Substitutions in a minibinder for small, acid-soluble spore protein I

The target is small, acid-soluble spore protein I from Brockia lithotrophica.

Target sequence: MAPISGTINLRQALEAKLSGATHEELRETIEDAIQSREEMILPGLGYLFEILWKHVDEAERSRILDVLARHFS

Starting binder sequence: HSEAELDRLRLRRIAYLMREIREEAEEVRELLKNYKPEDAEKIKRLARRVIKKAEEARKLVMATKSKSSKILNYLAEAVLGKAEMEEIIALLDQ

Computed backbone of the complex, before any changes:
């Protein structure tokens, strides 16, 4: 079982590494991660999605959910 | 030396370290699967080597300008691998 300190340290490390990232760098990071076949891409994308979710309003959250729900419908 | 040239050297070193981390962590896991008390000090010695390499890899990742998924994956692997080895050492010290 991975210790809780490891996951907290990972979030802190990702925040530090992505500090100062530009719009274009984030686009490249996200698109590169989606194209990757590596099993470890989920922590980075999950971290970015969490930040996105916390910083958009309810109208935008609803639009995101509509897109996701439509895919699984 | 240019920043791009330094990043290329860092990436090569990171890749090398990650290979060693994976191999040595697997050796630790194999020893734990067939655990014998006389192996405890060997396991801890190997785990400490993994921790040291993971710390070096993390430093190189942070010095690297690239924010590619490969670099982020190396970072995640180093951070989580260190935490796993630290937990193993703590369990064996009980």
């Amino acid at each position: 079982m991975a210790p809780i300190s490891g996951t907290i340290n990972l979030r802190q490390a990702l925040e530090a590494k992505l500090s100062g990232a530009t719009h274009e760098e984030l686009r490249e990071t996200i698109e590169d991660a989606i194209q990757s076949r590596e099993e470890m891409i989920l922590p980075g994308l999950g971290y970015l999605f969490e930040i996105l979710w916390k910083h958009v309003d309810e109208a935008e959250r609803s639009r995101i959910l509509d897109v996701l729900a439509r895919h699984f419908s | 030396h240019s920043e791009a040239e330094l990043d290329r050297l860092r990436l090569r070193r990171i890749a090398y370290l990650m290979r060693e981390i994976r191999e040595e962590a697997e050796e630790v896991r194999e020893l734990l699967k067939n655990y014998k008390p006389e192996d405890a000090e060997k396991i801890k010695r190997l785990a400490r080597r993994v921790i040291k390499k993971a710390e070096e890899a993390r430093k190189l990742v942070m010095a690297t300008k690239s924010k590619s998924s490969k670099i982020l994956n190396y970072l995640a692997e180093a951070v989580l691998g260190k935490a796993e080895m630290e937990e193993i050492i703590a369990l064996l010290d009980q």

Nothing here is measured: every structure and every effect on binding is a model's prediction.

The first candidate carries K67S, L75V and L80R. Binder loop residue K67 hydrogen-bonds with target K17 and T29, while in helix 3, L75 rests on target A13, L14 and K17, and L80 on target G6 and L10. Is this candidate predicted to bind worse than the starting design?

Prediction: Yes, far worse, with no reliable binding mode. Shortening two side chains and putting a charge on a nonpolar patch could each contribute.

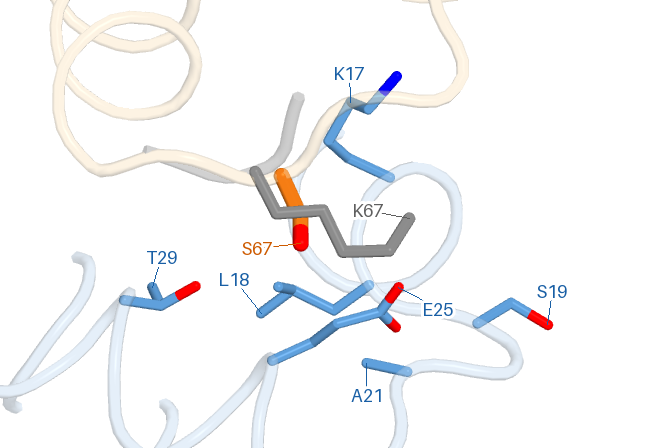
K67S near target K17, L18, E25 and T29, with the old side chain gray, the new one orange and target residues blue. Here and below, any dashes link polar atoms that lie close in one sampled model; the description keeps to bonds found in a majority of the models.

Next come R58Q and L72H. Binder R58, in helix 2, grazes target A13; L72, in helix 3, lies against target L14 and L18. Which should bind more strongly, this candidate or the starting design?

Prediction: The starting design, by far; the candidate cannot be placed with confidence. Polar histidine is plausibly a poor partner for those leucines, though it is not tested alone.

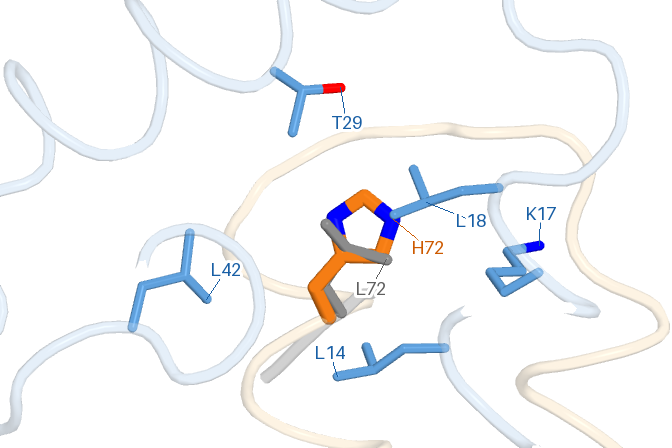
L72H near target L14, K17, L18, T29 and L42.

Should we expect K67E, L72M and E87R to boost binding? Besides its hydrogen bonds, binder K67 touches target E25. L72 meets the target's leucines, and E87, in helix 3, brushes target P3.

Prediction: No, expect a steep decline and no dependable complex. Glutamate at 67 may repel target E25, and methionine may fit less snugly than leucine.

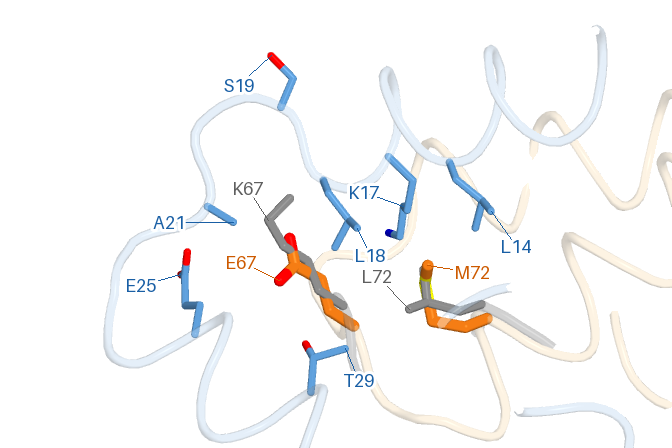
K67E and L72M near target L14, K17, L18 and E25.

Binder V61, in helix 2, touches target K17 and hydrogen-bonds to it through the backbone; loop residue K65 only skims it. True or false: V61Y with K65Q is predicted to favor binding.

Prediction: False; it strongly disfavors binding, and no arrangement is convincing. Tyrosine may be too bulky beside target K17.

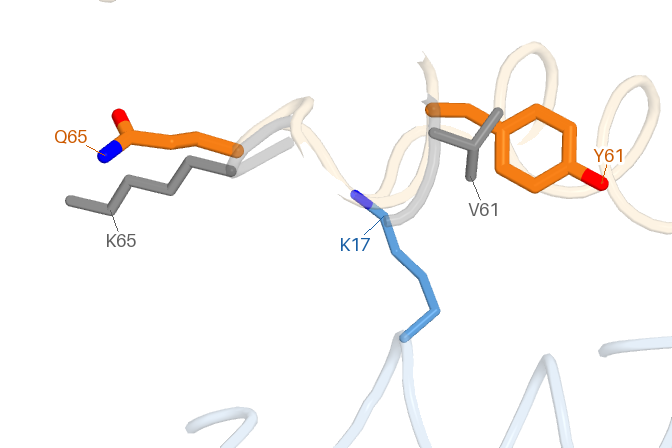
V61Y and K65Q near target K17.

What verdict would you expect for S68A, N73Q and E77R? Binder loop residue S68 grazes target D32. In helix 3, N73 hydrogen-bonds to target E38, and E77 has no lasting contact.

Prediction: Favorable; binding goes up, and all three substitutions enter the running best. R77 forms a salt bridge with target E38, Q73 lies against target S36 and I41, and A68 brushes target T29. Binder L72 also gains target A33 and G44. Placing a positive charge opposite E38 is an appealing explanation, but the credit is shared.

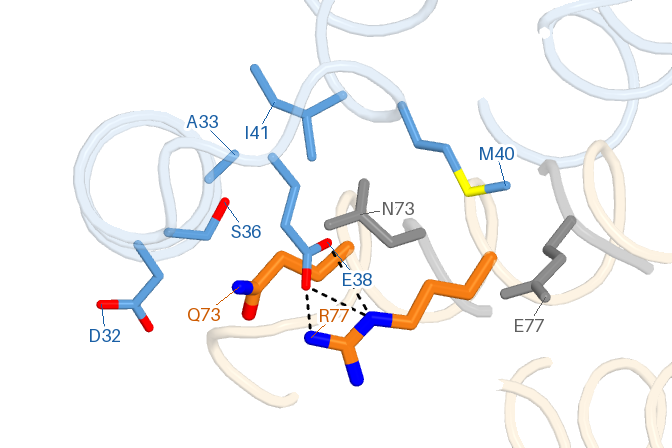
N73Q and E77R near target D32, S36, E38 and I41.

In the binder's loop, K67 now hydrogen-bonds to the backbone of target K17 and S19, and S69 to target D32. Tell me whether K67N with S69Y gains or loses predicted affinity.

Prediction: It loses a great deal. The binder shifts: N67 bonds with target K17 and T29, and Y69 spreads over target D32, A33, S36 and L42, but L72 leaves target A33 and G44. The new loop contacts may come at the cost of seating helix 3.

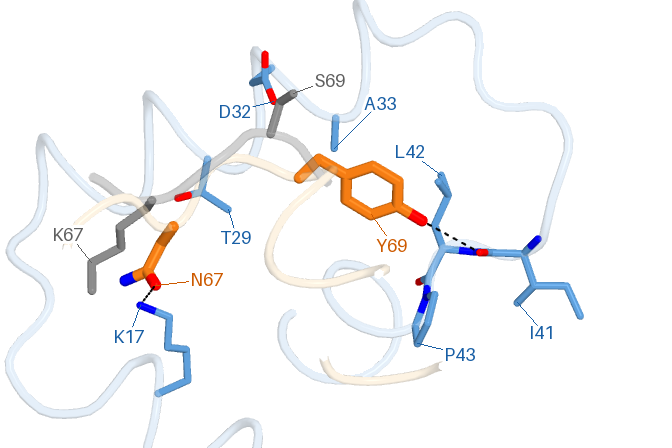
S69Y and K67N near target K17, T29, D32 and L42, with the old binder overlaid on the new pose.

Binder R58 lightly touches target N9 and A13, and L75 sits on target A13, L14 and K17. Is R58V with L75Y predicted to bind worse than the running best?

Prediction: Yes, much worse, without a credible complex. Both smaller valine and larger tyrosine at 75 appear in failed candidates, hinting at a leucine-sized space, though neither comes alone.

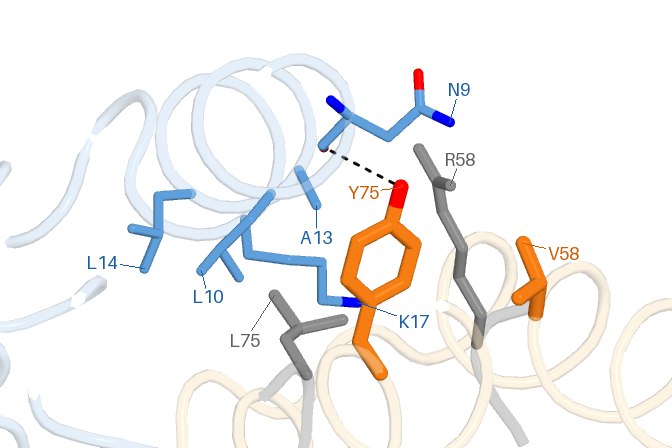
L75Y and R58V near target N9, A13, L14 and K17.

Binder R77 pairs with target E38, and L80 nestles among target A2, G6, T7, L10 and M40. Rank R77D with L80K against the running best for predicted binding.

Prediction: The running best is far stronger. The binder moves, and neither new residue holds a contact. Aspartate cannot replace the salt bridge, and lysine, like arginine earlier, probably suits the largely nonpolar site at 80 poorly.

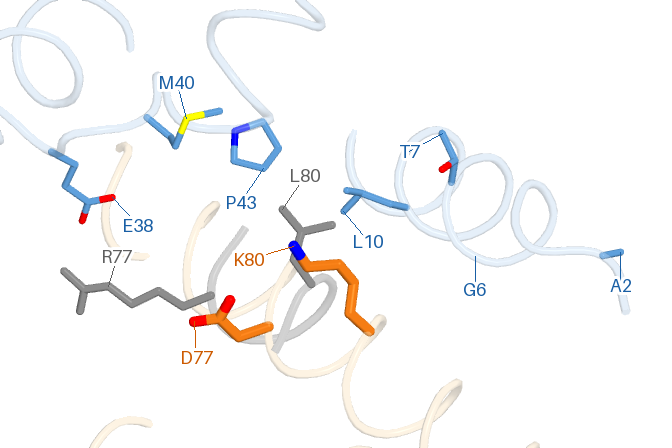
L80K and R77D near target G6, L10, E38 and M40.

Should we expect a boost from A68V and I71P? Binder A68 skims target T29. I71, near the start of helix 3, touches target K17 and makes a backbone hydrogen bond to target T29.

Prediction: Yes, a boost is likely, and both join the running best. P71 rests on target K17 and T29, while V68 has no stable contact. Proline is often comfortable in a helix's first turn and may stiffen this junction.

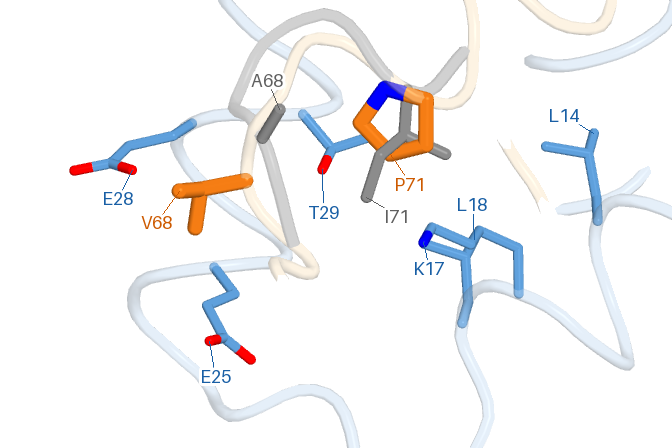
I71P and A68V near target K17, L18, E28 and T29.

Binder loop residue S66 now makes no persistent contact, and V79, in helix 3, lies on target G6, N9 and L10. True or false: S66Q with V79Y is predicted to favor binding over the running best.

Prediction: False; it disfavors binding. Q66 also stays clear of the target. Y79 reaches target A13 but leaves G6, and binder L80 loses target T7. The ring may be too large to let the helices lie close.

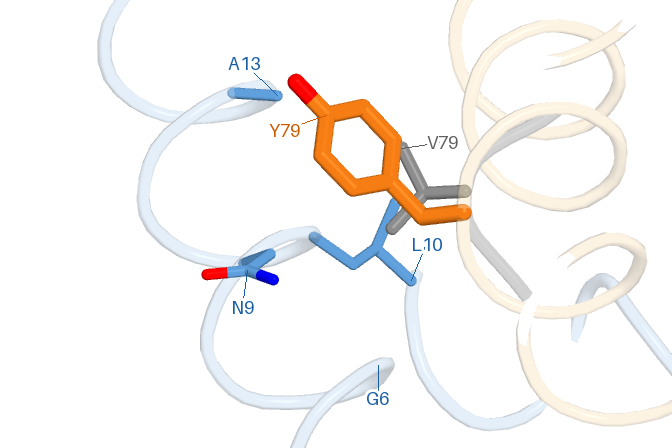
V79Y near target G6, N9, L10 and A13.

What verdict would you expect for R58Q with E84F? Binder R58 grazes target N9 and A13, and E84, in helix 3, grazes target M40.

Prediction: Unfavorable; binding goes down. Q58 just reaches target A13, F84 skims target A2 and P3, and L72 gains target L48. These contacts do not explain the decline.

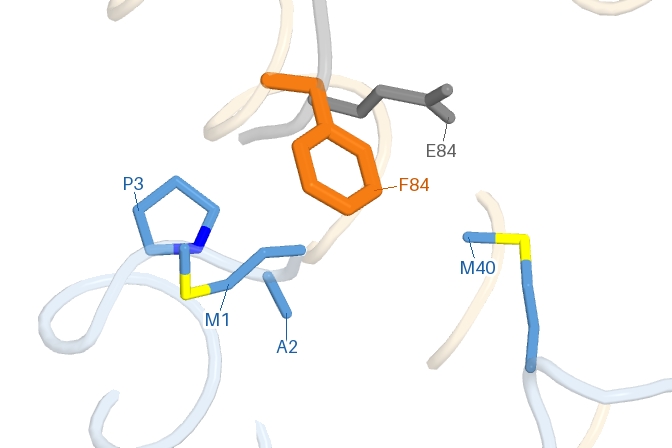
E84F near target M1, A2, P3 and M40.

Binder L72 is now surrounded by target L14, T29, A33, I41, G44 and L45, and Q73 touches target D32. Tell me whether L72F with Q73H gains or loses predicted affinity.

Prediction: It loses heavily. F72 keeps most of those neighbors but not L45, and H73 only brushes target E38 and I41. Histidine, methionine and phenylalanine at 72 all accompany large losses, so the pocket may prefer leucine's branched shape.

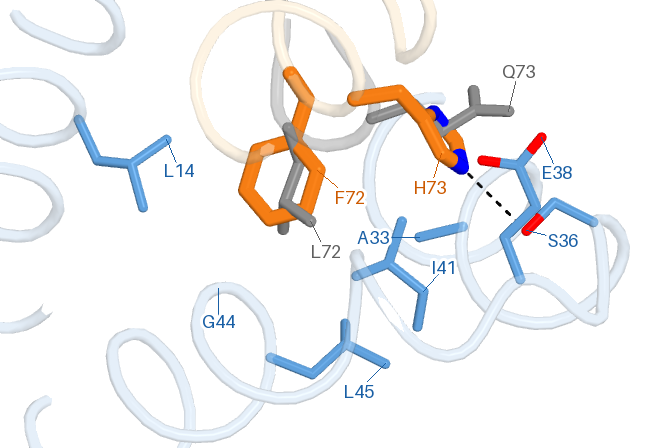
L72F and Q73H near target L14, A33, E38, I41 and L45.

Binder R22, in helix 1, barely reaches target E38, and loop residue T64 hydrogen-bonds to target K17 through its backbone. Is R22K with T64E predicted to bind worse than the running best?

Prediction: No, it is better, and both substitutions are kept. K22 forms a salt bridge with target E38, and E64 retains the backbone bond. Binder M62, V68 and A76 gain target A13, K17 and I41, respectively. The added charge pair may help, as may an acid near K17, although no salt bridge appears there.

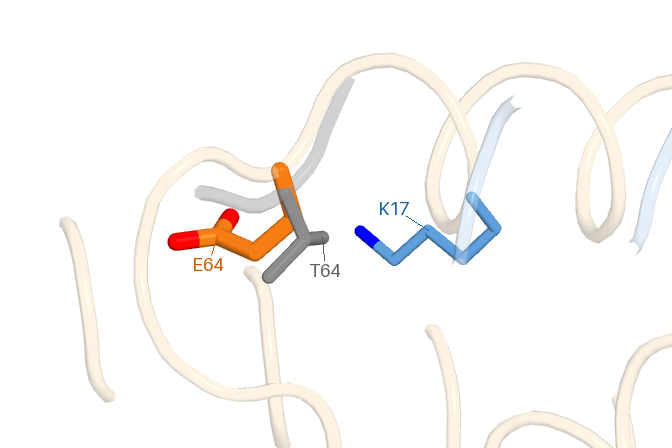
T64E beside target K17.

Binder V68 touches target K17; in helix 3, A76 faces target L10 and I41, and A83 meets target P3. Which should bind more strongly, the running best or a candidate with V68Q, A76W and A83L?

Prediction: The running best, by a wide margin; the candidate has no trustworthy placement. Larger side chains, especially tryptophan, probably cannot fit where alanine lets the helix approach closely.

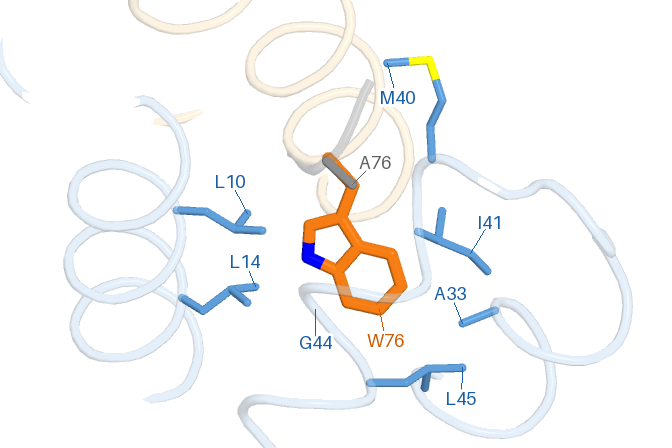
A76W near target L10, L14, M40 and I41.

Binder P71 rests on target T29, and R77 pairs with target E38. Should we expect P71V with R77E to boost binding?

Prediction: No, expect a sharp decline. V71 touches target K17 instead. E77 meets target M40 but lies close to the like charge of E38, and binder K67 loses a salt bridge with target E28. Repulsion is a plausible contributor, alongside the loss of proline's rigidity.

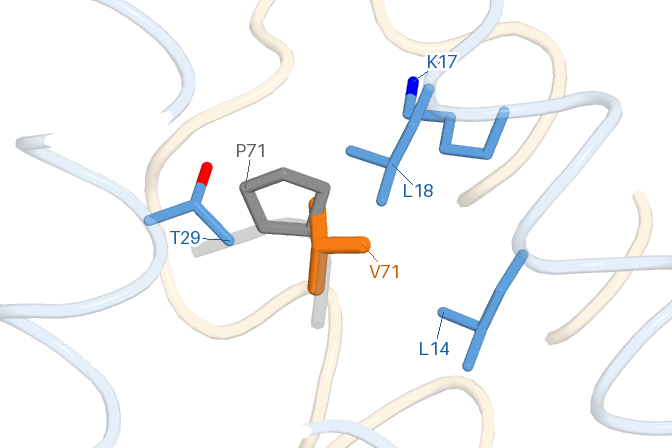
P71V near target L14, K17, L18 and T29.

Binder P71 sits against target T29, and E87 against target P3. True or false: P71Y with E87D is predicted to favor binding over the running best.

Prediction: False; it strongly disfavors binding. D87 still touches target P3, but Y71 finds no steady partner, and binder K67 and K70 lose target E28 and D32. As with valine, removing proline may unsettle the neighboring loop.

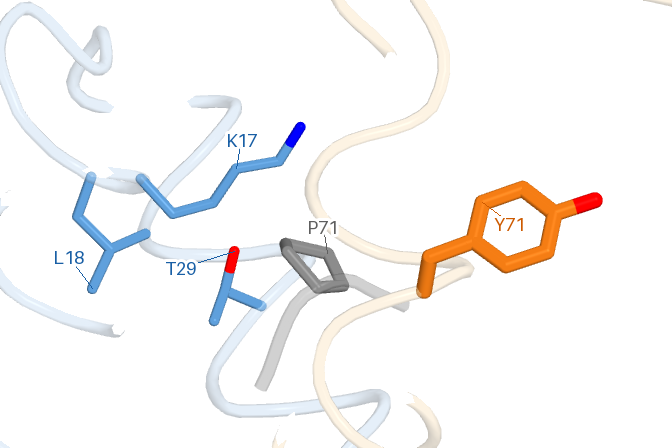
P71Y near target K17, L18 and T29.

The best design overall carries R22K, T64E, S68V (by way of alanine), I71P, N73Q and E77R. It is predicted to bind far better than the start, with a confidently modelled interface.

Final binder sequence: HSEAELDRLRLRRIAYLMREIKEEAEEVRELLKNYKPEDAEKIKRLARRVIKKAEEARKLVMAEKSKVSKPLQYLARAVLGKAEMEEIIALLDQ

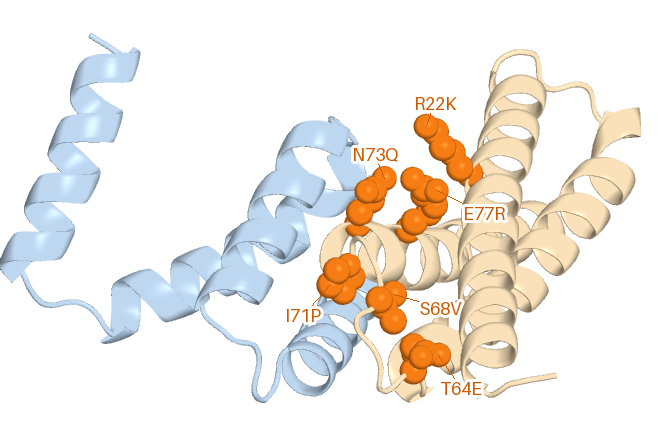
The final complex, with the target pale blue, the binder pale orange and side chains that differ from the start as orange spheres.

Every candidate combines substitutions, so preferences at single positions are inferences. The predictions favor a compact nonpolar face on binder helix 3: leucine at 72 among target L14, A33, I41 and L45, leucine at 75 against target A13 and L14, and leucine at 80 by target L10 and M40, with small A76, V79 and A83 alongside. They favor positive charges around this face, with binder K22 and R77 at target E38 and K67 at target E28. Binder V61 and E64 hold target K17 through backbone hydrogen bonds, proline suits position 71, and glutamine suits 73. The predictions disfavor acids at 77, positive charges at 80, replacing K67 or P71, and aromatic rings at 61, 69, 72, 75, 76 or 79.